# A nanobody against a phytoplasma sigma factor

The target is a sigma-70 family RNA polymerase sigma factor from Candidatus Phytoplasma stylosanthis, possibly a single domain of it.

Target sequence: MIKKAFLKKAKTRETEKLLTLFLKDKKNLKLRDKIIKNYEEFVWKMVHSFQYYPKVIEKQDLFQEGILGLPKVLHKYEDIRYSFLNYAIDIIKSNLRELIRKCHIP

Starting nanobody (VHH), numbered sequentially along the chain: QVQLQESGGGLVQPGGSLRLSCAASGSTIMFNDVGWYRQAPGKQREPVAISTIRGGITYAEPVKGRFTISRDNAQNKVYLQMNSLKPEDTAVYYCWLRDIFTGAESWGQGTQVTVSS

A model of the two together, with the target as the first chain:
């Protein structure tokens, strides 16, 4: 369900066009942030799928760490032939797990 | 390109308060360190308050305890609450962003704050 629900078909096509443009002009922060905006709902869905984490962590904290992974991936993303979404999923999950791990109290 | 527009400046008596607002467009403040700088006549622009992306806040010593920086990511705005204003706070105040992934800086046009009897 999560993989199939990541993006609606229309947003996927728009985002792929924006990614192609961004690869030609990685200094265009407006374009970068528009791409990331198209992923915000997806990041929230990933955050909501995490059921077990320390009570000190709020969902906004998880969302912030997840969304911060996307600019990092975008600035390293070089080849439109490889799925940005699959790579972004892995980075978002890694960031969420790292926040949860760091907040573990001895 | 990121554009910043400050508002909320003006003339205020010593001891008064002002709230500066900075509206950002062209990039989300979520990915930026944000802050306020000021420049008094004949002096260099100096940092007043800096808020880093992960929540660290630094104030210049003369304003500690009197000024508070804050963000509104939903409205893409940065604020500076200035209390207990002194004549020494008279300056043009500039909104500042720095994208933490590229290092790109953006500056507003400035808003005048005048503290005078």
């Amino acid at each position: 369900m999560i993989k199939k629900a990541f993006l609606k078909k229309a947003k996927t096509r728009e985002t792929e066009k924006l990614l192609t443009l961004f690869l030609k002009d990685k200094k265009n922060l407006k374009l970068r942030d528009k791409i990331i905006k198209n992923y915000e709902e997806f990041v929230w869905k990933m955050v909501h799928s995490f059921q077990y984490y320390p009570k000190v962590i709020e969902k906004q904290d998880l969302f912030q760490e997840g969304i911060l992974g996307l600019p990092k991936v975008l600035h390293k993303y070089e080849d439109i032939r490889y799925s940005f979404l699959n790579y972004a999923i892995d980075i978002i999950k890694s960031n969420l797990r790292e926040l949860i791990r760091k907040c573990h109290i001895p | 390109q990121v554009q910043l527009q400050e508002s909320g400046g003006g003339l205020v008596q010593p001891g008064g308060s002002l709230r500066l607002s900075c509206a950002a467009s062209g990039s989300t403040i979520m990915f930026n360190d944000v802050g306020w700088y000021r420049q008094a006549p004949g002096k260099q622009r100096e940092p007043v308050a800096i808020s880093t992306i992960r929540g660290g806040i630094t104030y210049a010593e003369p304003v500690k305890g009197r000024f508070t920086i804050s963000r509104d990511n939903a409205q893409n705005k940065v604020y500076l609450q200035m209390n207990s204003l002194k004549p020494e706070d008279t300056a043009v105040y500039y909104c500042w962003l720095r994208d933490i992934f590229t290092g790109a800086e953006s500056w507003g046009q400035g808003t005048q704050v005048t503290v005078s009897s």

All structures and changes in binding described here are computed predictions, not measurements.

## The CDR2 and CDR3 contacts

Round 1 introduced I53->F + T102->R + A104->I into the binder. In CDR2, I53 had rested on target L68; in CDR3, T102 had grazed target L29, R32 and H75, and A104 had grazed L29. The predicted consequence for complex formation was a loss, and the starting design remained the incumbent, the best so far. The variant could not be placed reliably on the target. All three side chains had grown, so crowding was possible, but no single mutation could be blamed.

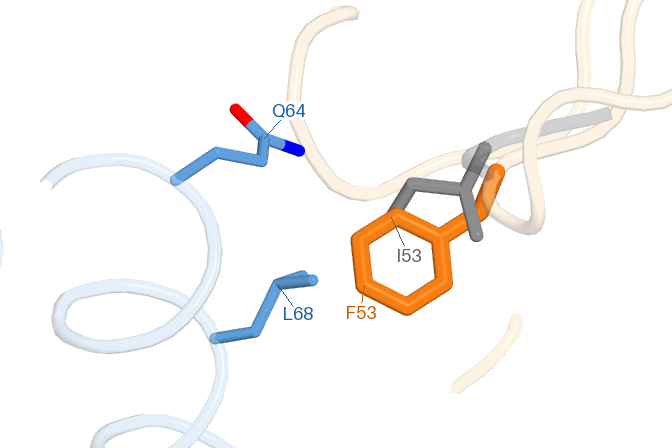
I53->F near target Q64 and L68, with the variant laid onto the earlier pose; in the close-ups the old side chain is gray, the new one orange and the target's residues blue. In every panel, a dashed line is a polar contact in that particular model; the discussion ignores those that don't recur across predictions.

Round 2 tested F101->Y in CDR3, where the phenyl ring had lain against target L68, P71 and K72. The computed effect on binding was favorable, and the variant became the incumbent. Y101 stayed on P71 and K72 and formed a hydrogen bond to the L68 backbone. Binder S27 also gained contact with target L29, and binder F31 with target R32. The hydroxyl probably added a polar anchor without sacrificing the ring's packing.

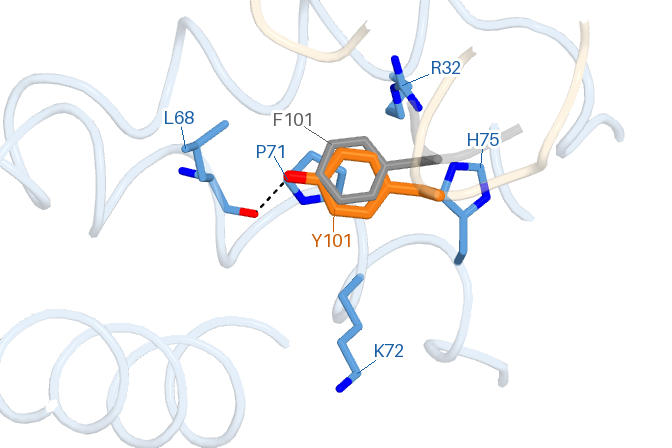
F101->Y with target R32, L68, P71, K72 and H75.

Round 3 made T102->I, replacing a threonine that now only brushed target H75. Predicted binding improved, and the mutation was carried forward. I102 packed against both L29 and H75 of the target. Exchanging a hydroxyl for a longer hydrocarbon branch likely let the residue reach and cover these surfaces.

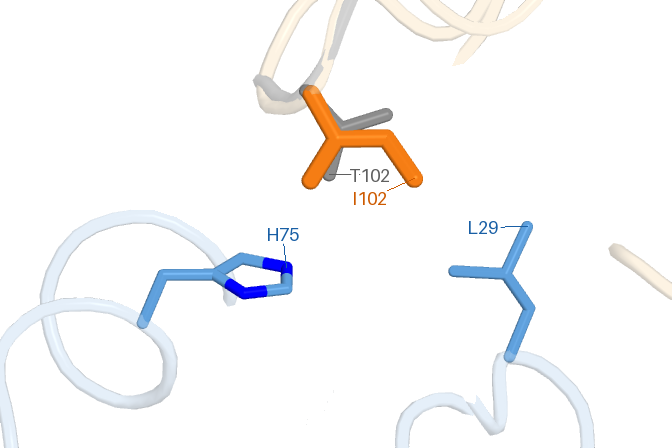
T102->I with target L29 and H75.

## The central patch and the flanking salt bridges

Round 4 brought F31->V to CDR1, whose phenylalanine had spanned target R32, D33, I36, I67, L68 and P71. The variant was predicted to bind far more loosely and was set aside. No dependable pose emerged. Valine is hydrophobic too, but it was probably too short to fill a site bordered by such widely separated parts of the target sequence.

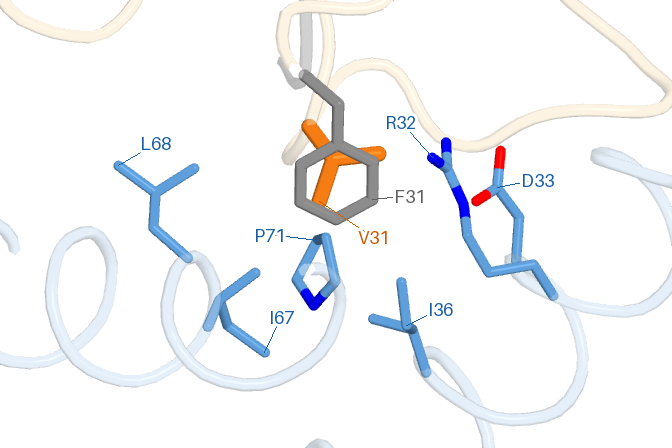
F31->V with target R32, D33, I36, I67, L68 and P71.

Round 5 combined R54->Q + D99->Y + I102->E. Binder R54 had formed a salt bridge with target E65 and leaned on L68; binder D99 had paired with target R32, and I102 had covered L29 and H75. The modelled result was a large loss, leaving the incumbent in place. The variant's position was uncertain. Removing both salt-bridging charges while putting an acid at a hydrophobic contact offered several possible causes, which could not be separated.

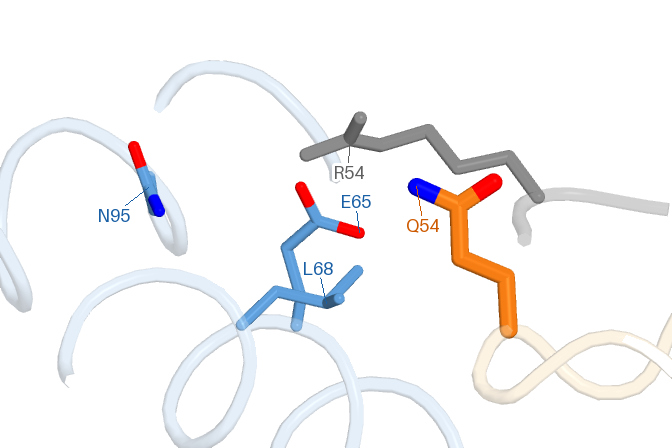
R54->Q with target E65, L68 and N95.

Round 6 examined Y101->Q, at the tyrosine that bonded to the target's L68 backbone and lay on P71 and K72. The prediction was strongly unfavorable, and tyrosine stayed. No credible arrangement of the complex was found. Glutamine can donate hydrogen bonds but lacks a broad, rigid face, which suggested that the ring itself mattered.

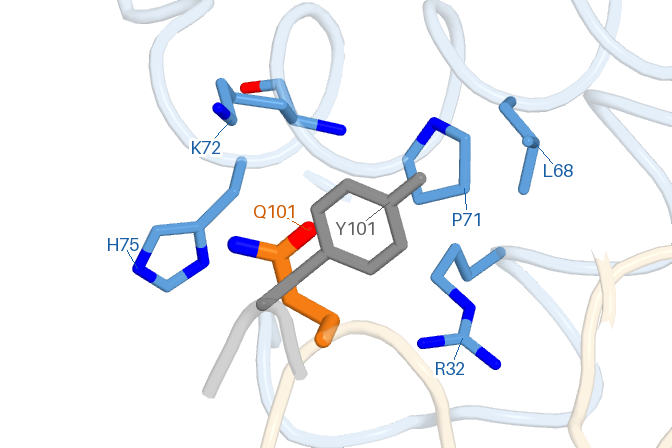
Y101->Q with target R32, L68, P71, K72 and H75.

Round 7 joined M30->F + I100->G + A104->Q. In CDR1, M30 had packed against target Q64, I67 and L68, while I100 and A104 of CDR3 had made no lasting contact. Computed binding improved, and all three mutations entered the incumbent. F30 kept the methionine's partners, G100 stayed off the target, and Q104 skimmed target K27 and L29. Binder G26 gained a backbone hydrogen bond with target K30, and binder D99 gained packing on L29. A rigid ring may have covered the patch better, or glycine may have relaxed CDR3; the credit belonged to the set.

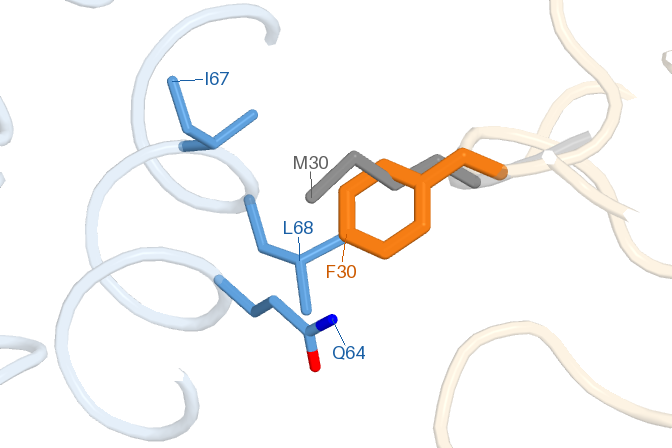
M30->F with target Q64, I67 and L68.

Round 8 applied S27->T + D99->I + Y101->K. Binder S27 and D99 had both touched target L29, D99 had paired with R32, and Y101 had engaged L68, P71 and K72. Much looser binding was predicted, and none of the mutations was kept. The model could not settle on a pose. Plausible liabilities included the missing acid and a lysine brought near the target's positively charged K72.

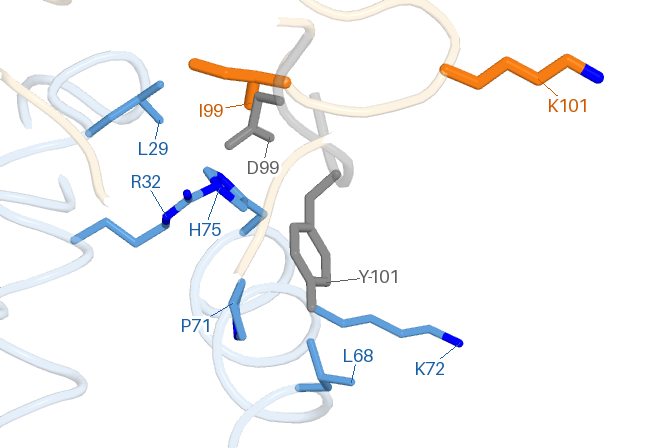
Y101->K and D99->I, laid onto the earlier pose, with target L29, R32, L68, P71, K72 and H75.

Round 9 tried F31->W + Y101->D + I102->V. Binder F31 had filled the site around target I36, I67, L68 and P71; Y101 had held the L68 backbone, P71 and K72; I102 had met L29 and H75. The predicted loss was large, and the incumbent stood. No trustworthy complex was obtained. Tryptophan may have been too bulky, but losing the ring at 101 could have sufficed, as in round 6.

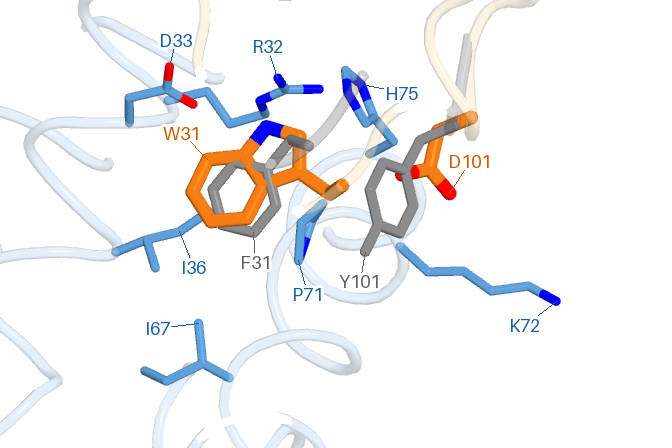
F31->W and Y101->D with target R32, D33, I36, I67, P71, K72 and H75.

## CDR1 and the rim around target L29

Round 10 evaluated N32->H, at a CDR1 asparagine with no persistent target contact. The computed verdict was favorable, and this design took over as incumbent. H32 touched target L29 and R32 only lightly. Meanwhile, binder G26 lost its hydrogen bond to target K30, and binder F31 lost its packing on R32 and D33. The contacts did not explain the gain; an effect on loop shape was one possibility.

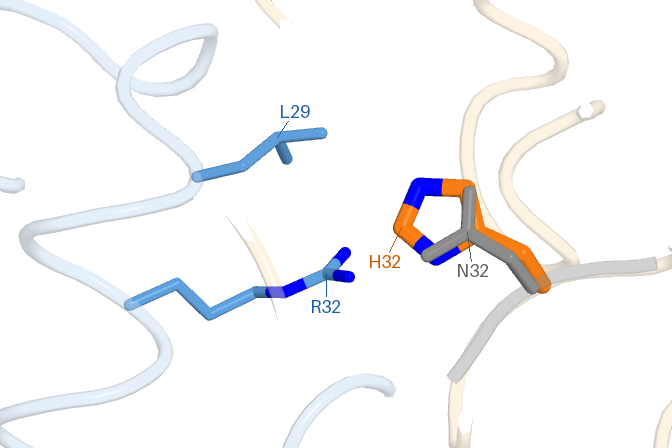
N32->H with target L29 and R32.

Round 11 made T28->S + F30->D + Y101->F. Binder T28 had formed a backbone hydrogen bond to target D33, F30 had covered Q64, I67 and L68, and Y101 had bonded to the L68 backbone beside P71 and K72. Predicted binding worsened, so the incumbent was retained. S28 preserved the backbone bond, and binder F31 regained D33, but D30 merely grazed Q64 and L68. F101 packed on L68, P71 and K72 without a hydrogen bond. That missing bond and a short acid on a largely hydrophobic patch were both likely costs.

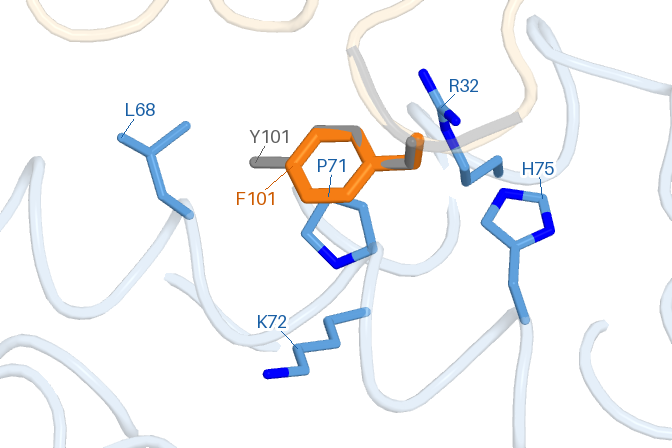
Y101->F with target R32, L68, P71, K72 and H75.

Round 12 tested H32->V, removing the histidine that brushed target L29 and R32. The variant was expected to bind far more loosely, and histidine remained. V32 made no stable target contact, while binder I102 traded its packing on target H75 for L29. The penalty seemed too large for the faint contacts lost, so the branched valine may have altered how the loops sat together.

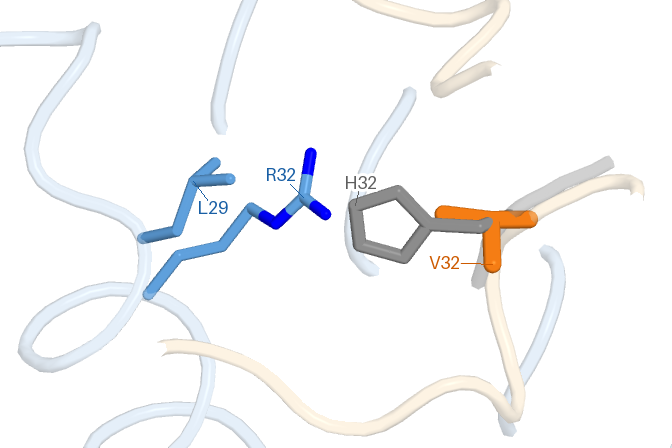
H32->V with target L29 and R32.

Round 13 introduced Q104->I, where the CDR3 glutamine had skimmed target K27 and L29. The prediction showed essentially no difference in complex formation, and the incumbent kept Q104. I104 did pack against K27, but a contact at this apparently peripheral position seemed to be worth little.

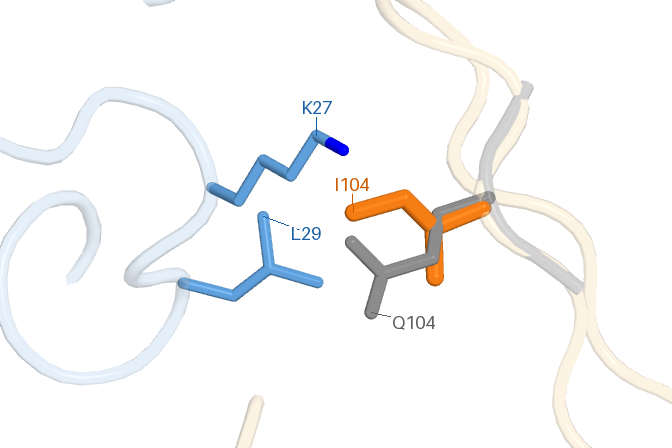
Q104->I with target K27 and L29.

Round 14 combined S27->K + F30->H + I102->P. Binder S27 had touched target L29 and hydrogen-bonded to D33, F30 had lain over Q64, I67 and L68, and I102 had rested on H75. The modelled effect was strongly unfavorable, and the set was dropped. Its placement remained unresolved. Lysine might not have fitted the serine's space, histidine made position 30 more polar, and proline could have distorted CDR3.

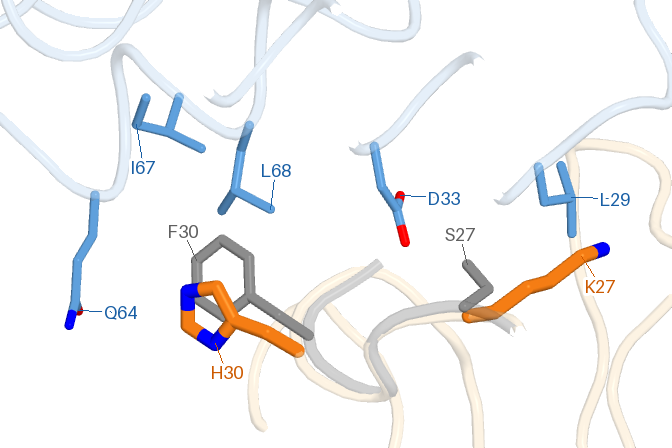
F30->H and S27->K, laid onto the earlier pose, with target L29, D33, Q64, I67 and L68.

## The loops facing target R32 and P71

Round 15 made D99->E, lengthening the CDR3 acid that paired with target R32. Computed binding worsened sharply, and aspartate stayed. E99 kept the salt bridge and packed on L29 and R32. Binder G26, F31 and Y101 also gained contacts with target K30, D33 and H75, respectively, but Y101 lost its hydrogen bond to the L68 backbone. The extra methylene may have nudged CDR3 out of position, at a cost the added contacts did not repay.

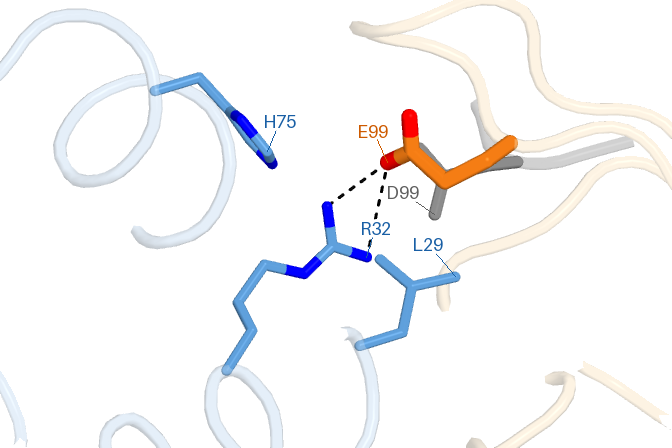
D99->E with target L29, R32 and H75.

Round 16 tried Y101->R, again at the ring that lay on target P71 and K72 and bonded to the L68 backbone. Far looser binding was predicted, and the incumbent was unchanged. The variant had no well-defined pose. Like glutamine, arginine offered hydrogen-bond donors without an aromatic ring, and nearby target R32 and K72 may also have repelled it.

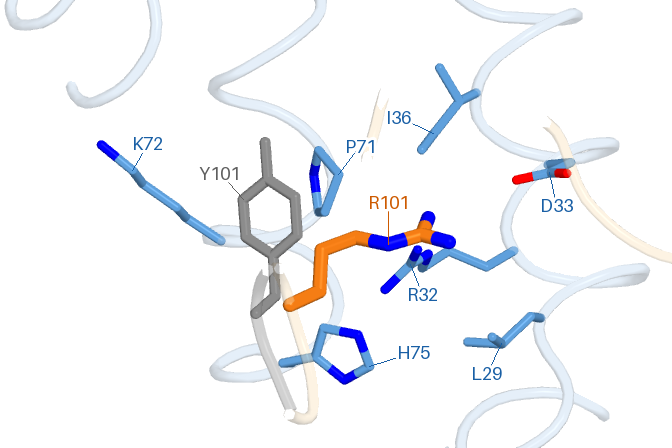
Y101->R, laid onto the earlier pose, with target L29, R32, D33, I36, P71, K72 and H75.

Round 17 restored three starting residues with Y101->F + I102->T + Q104->A. Binder Y101 had engaged target L68, P71 and K72, I102 had packed on H75, and Q104 had brushed K27 and L29. The computed consequence was a loss, and the reversions were discarded. F101 still packed on its site but lacked the hydrogen bond, T102 still met H75, and A104 lost touch with the target. Binder S27 gained a hydrogen bond to target R32, and binder F31 regained R32 and D33. The decline was consistent with undoing rounds 2 and 3.

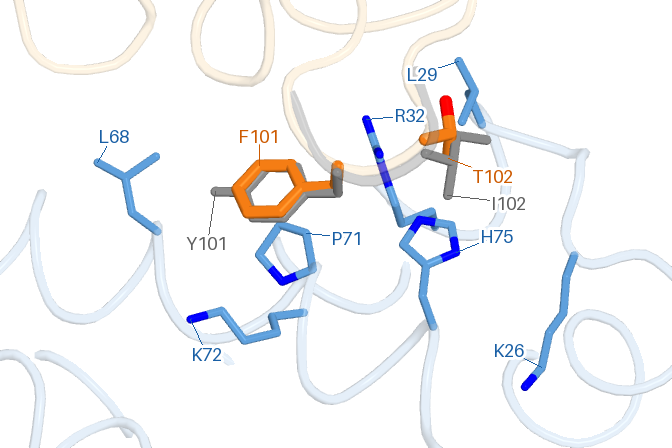
Y101->F and I102->T with target K26, L29, R32, L68, P71, K72 and H75.

Round 18 altered CDR1 with S27->F + F31->L + H32->I. Binder S27 had contacted target L29 and D33, F31 had packed on I36, I67, L68 and P71, and H32 had grazed L29 and R32. The prediction was strongly unfavorable, and the incumbent held. No convincing pose was found. The mutations at 31 and 32 resembled the costly valine substitutions there, and the one at 27 removed a hydrogen-bonding hydroxyl, so any could have contributed.

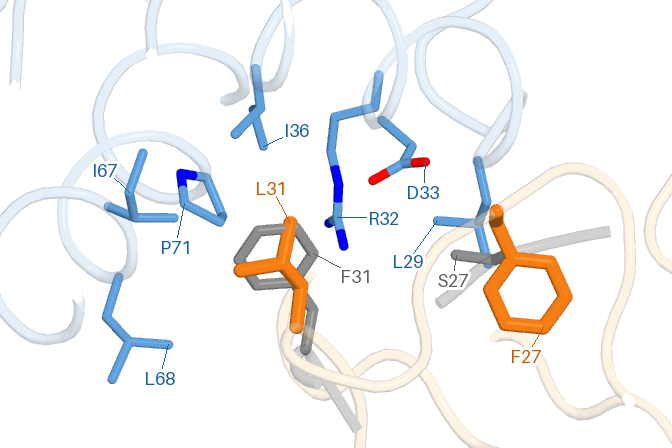
F31->L and S27->F with target L29, R32, D33, I36, I67, L68 and P71.

## The assembled interface

The best design overall came from round 10 and carried M30->F + N32->H + I100->G + F101->Y + T102->I + A104->Q. Its predicted binding was far better than that of the start, and its interface was modelled with confidence.

Final sequence: QVQLQESGGGLVQPGGSLRLSCAASGSTIFFHDVGWYRQAPGKQREPVAISTIRGGITYAEPVKGRFTISRDNAQNKVYLQMNSLKPEDTAVYYCWLRDGYIGQESWGQGTQVTVSS

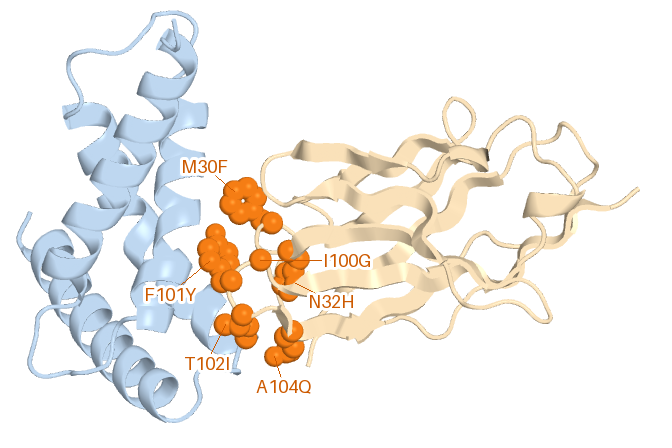
The whole final complex, with the target pale blue, the binder pale orange and side chains that differ from the start as orange spheres.

The predictions favored aromatic cover for the target's hydrophobic patch. Binder F31 lay on target I36, I67, L68 and P71, and shrinking it to valine was very costly. At binder position 101, tyrosine did best, combining ring packing on target P71 and K72 with a hydrogen bond to the L68 backbone. Phenylalanine was a weaker alternative, and every non-aromatic replacement came with a large loss. Hydrophobic residues also suited binder position 102, isoleucine against target H75, and apparently position 30, although F30 was never tested alone.

Around this core, the favored design paired binder D99 with target R32, where length mattered as well as charge. It kept binder R54 opposite target E65, despite the like charge of nearby K72, and binder S27 and T28 hydrogen-bonded to target D33; these three positions were changed only in combinations. Histidine was preferred at binder position 32 for reasons the contacts left open, while position 104 accepted glutamine or isoleucine about equally.

The predictions argued against removing the rings at 31 and 101, lengthening the acid at 99, placing valine at 32, and judging a mutation simply by the contacts it added.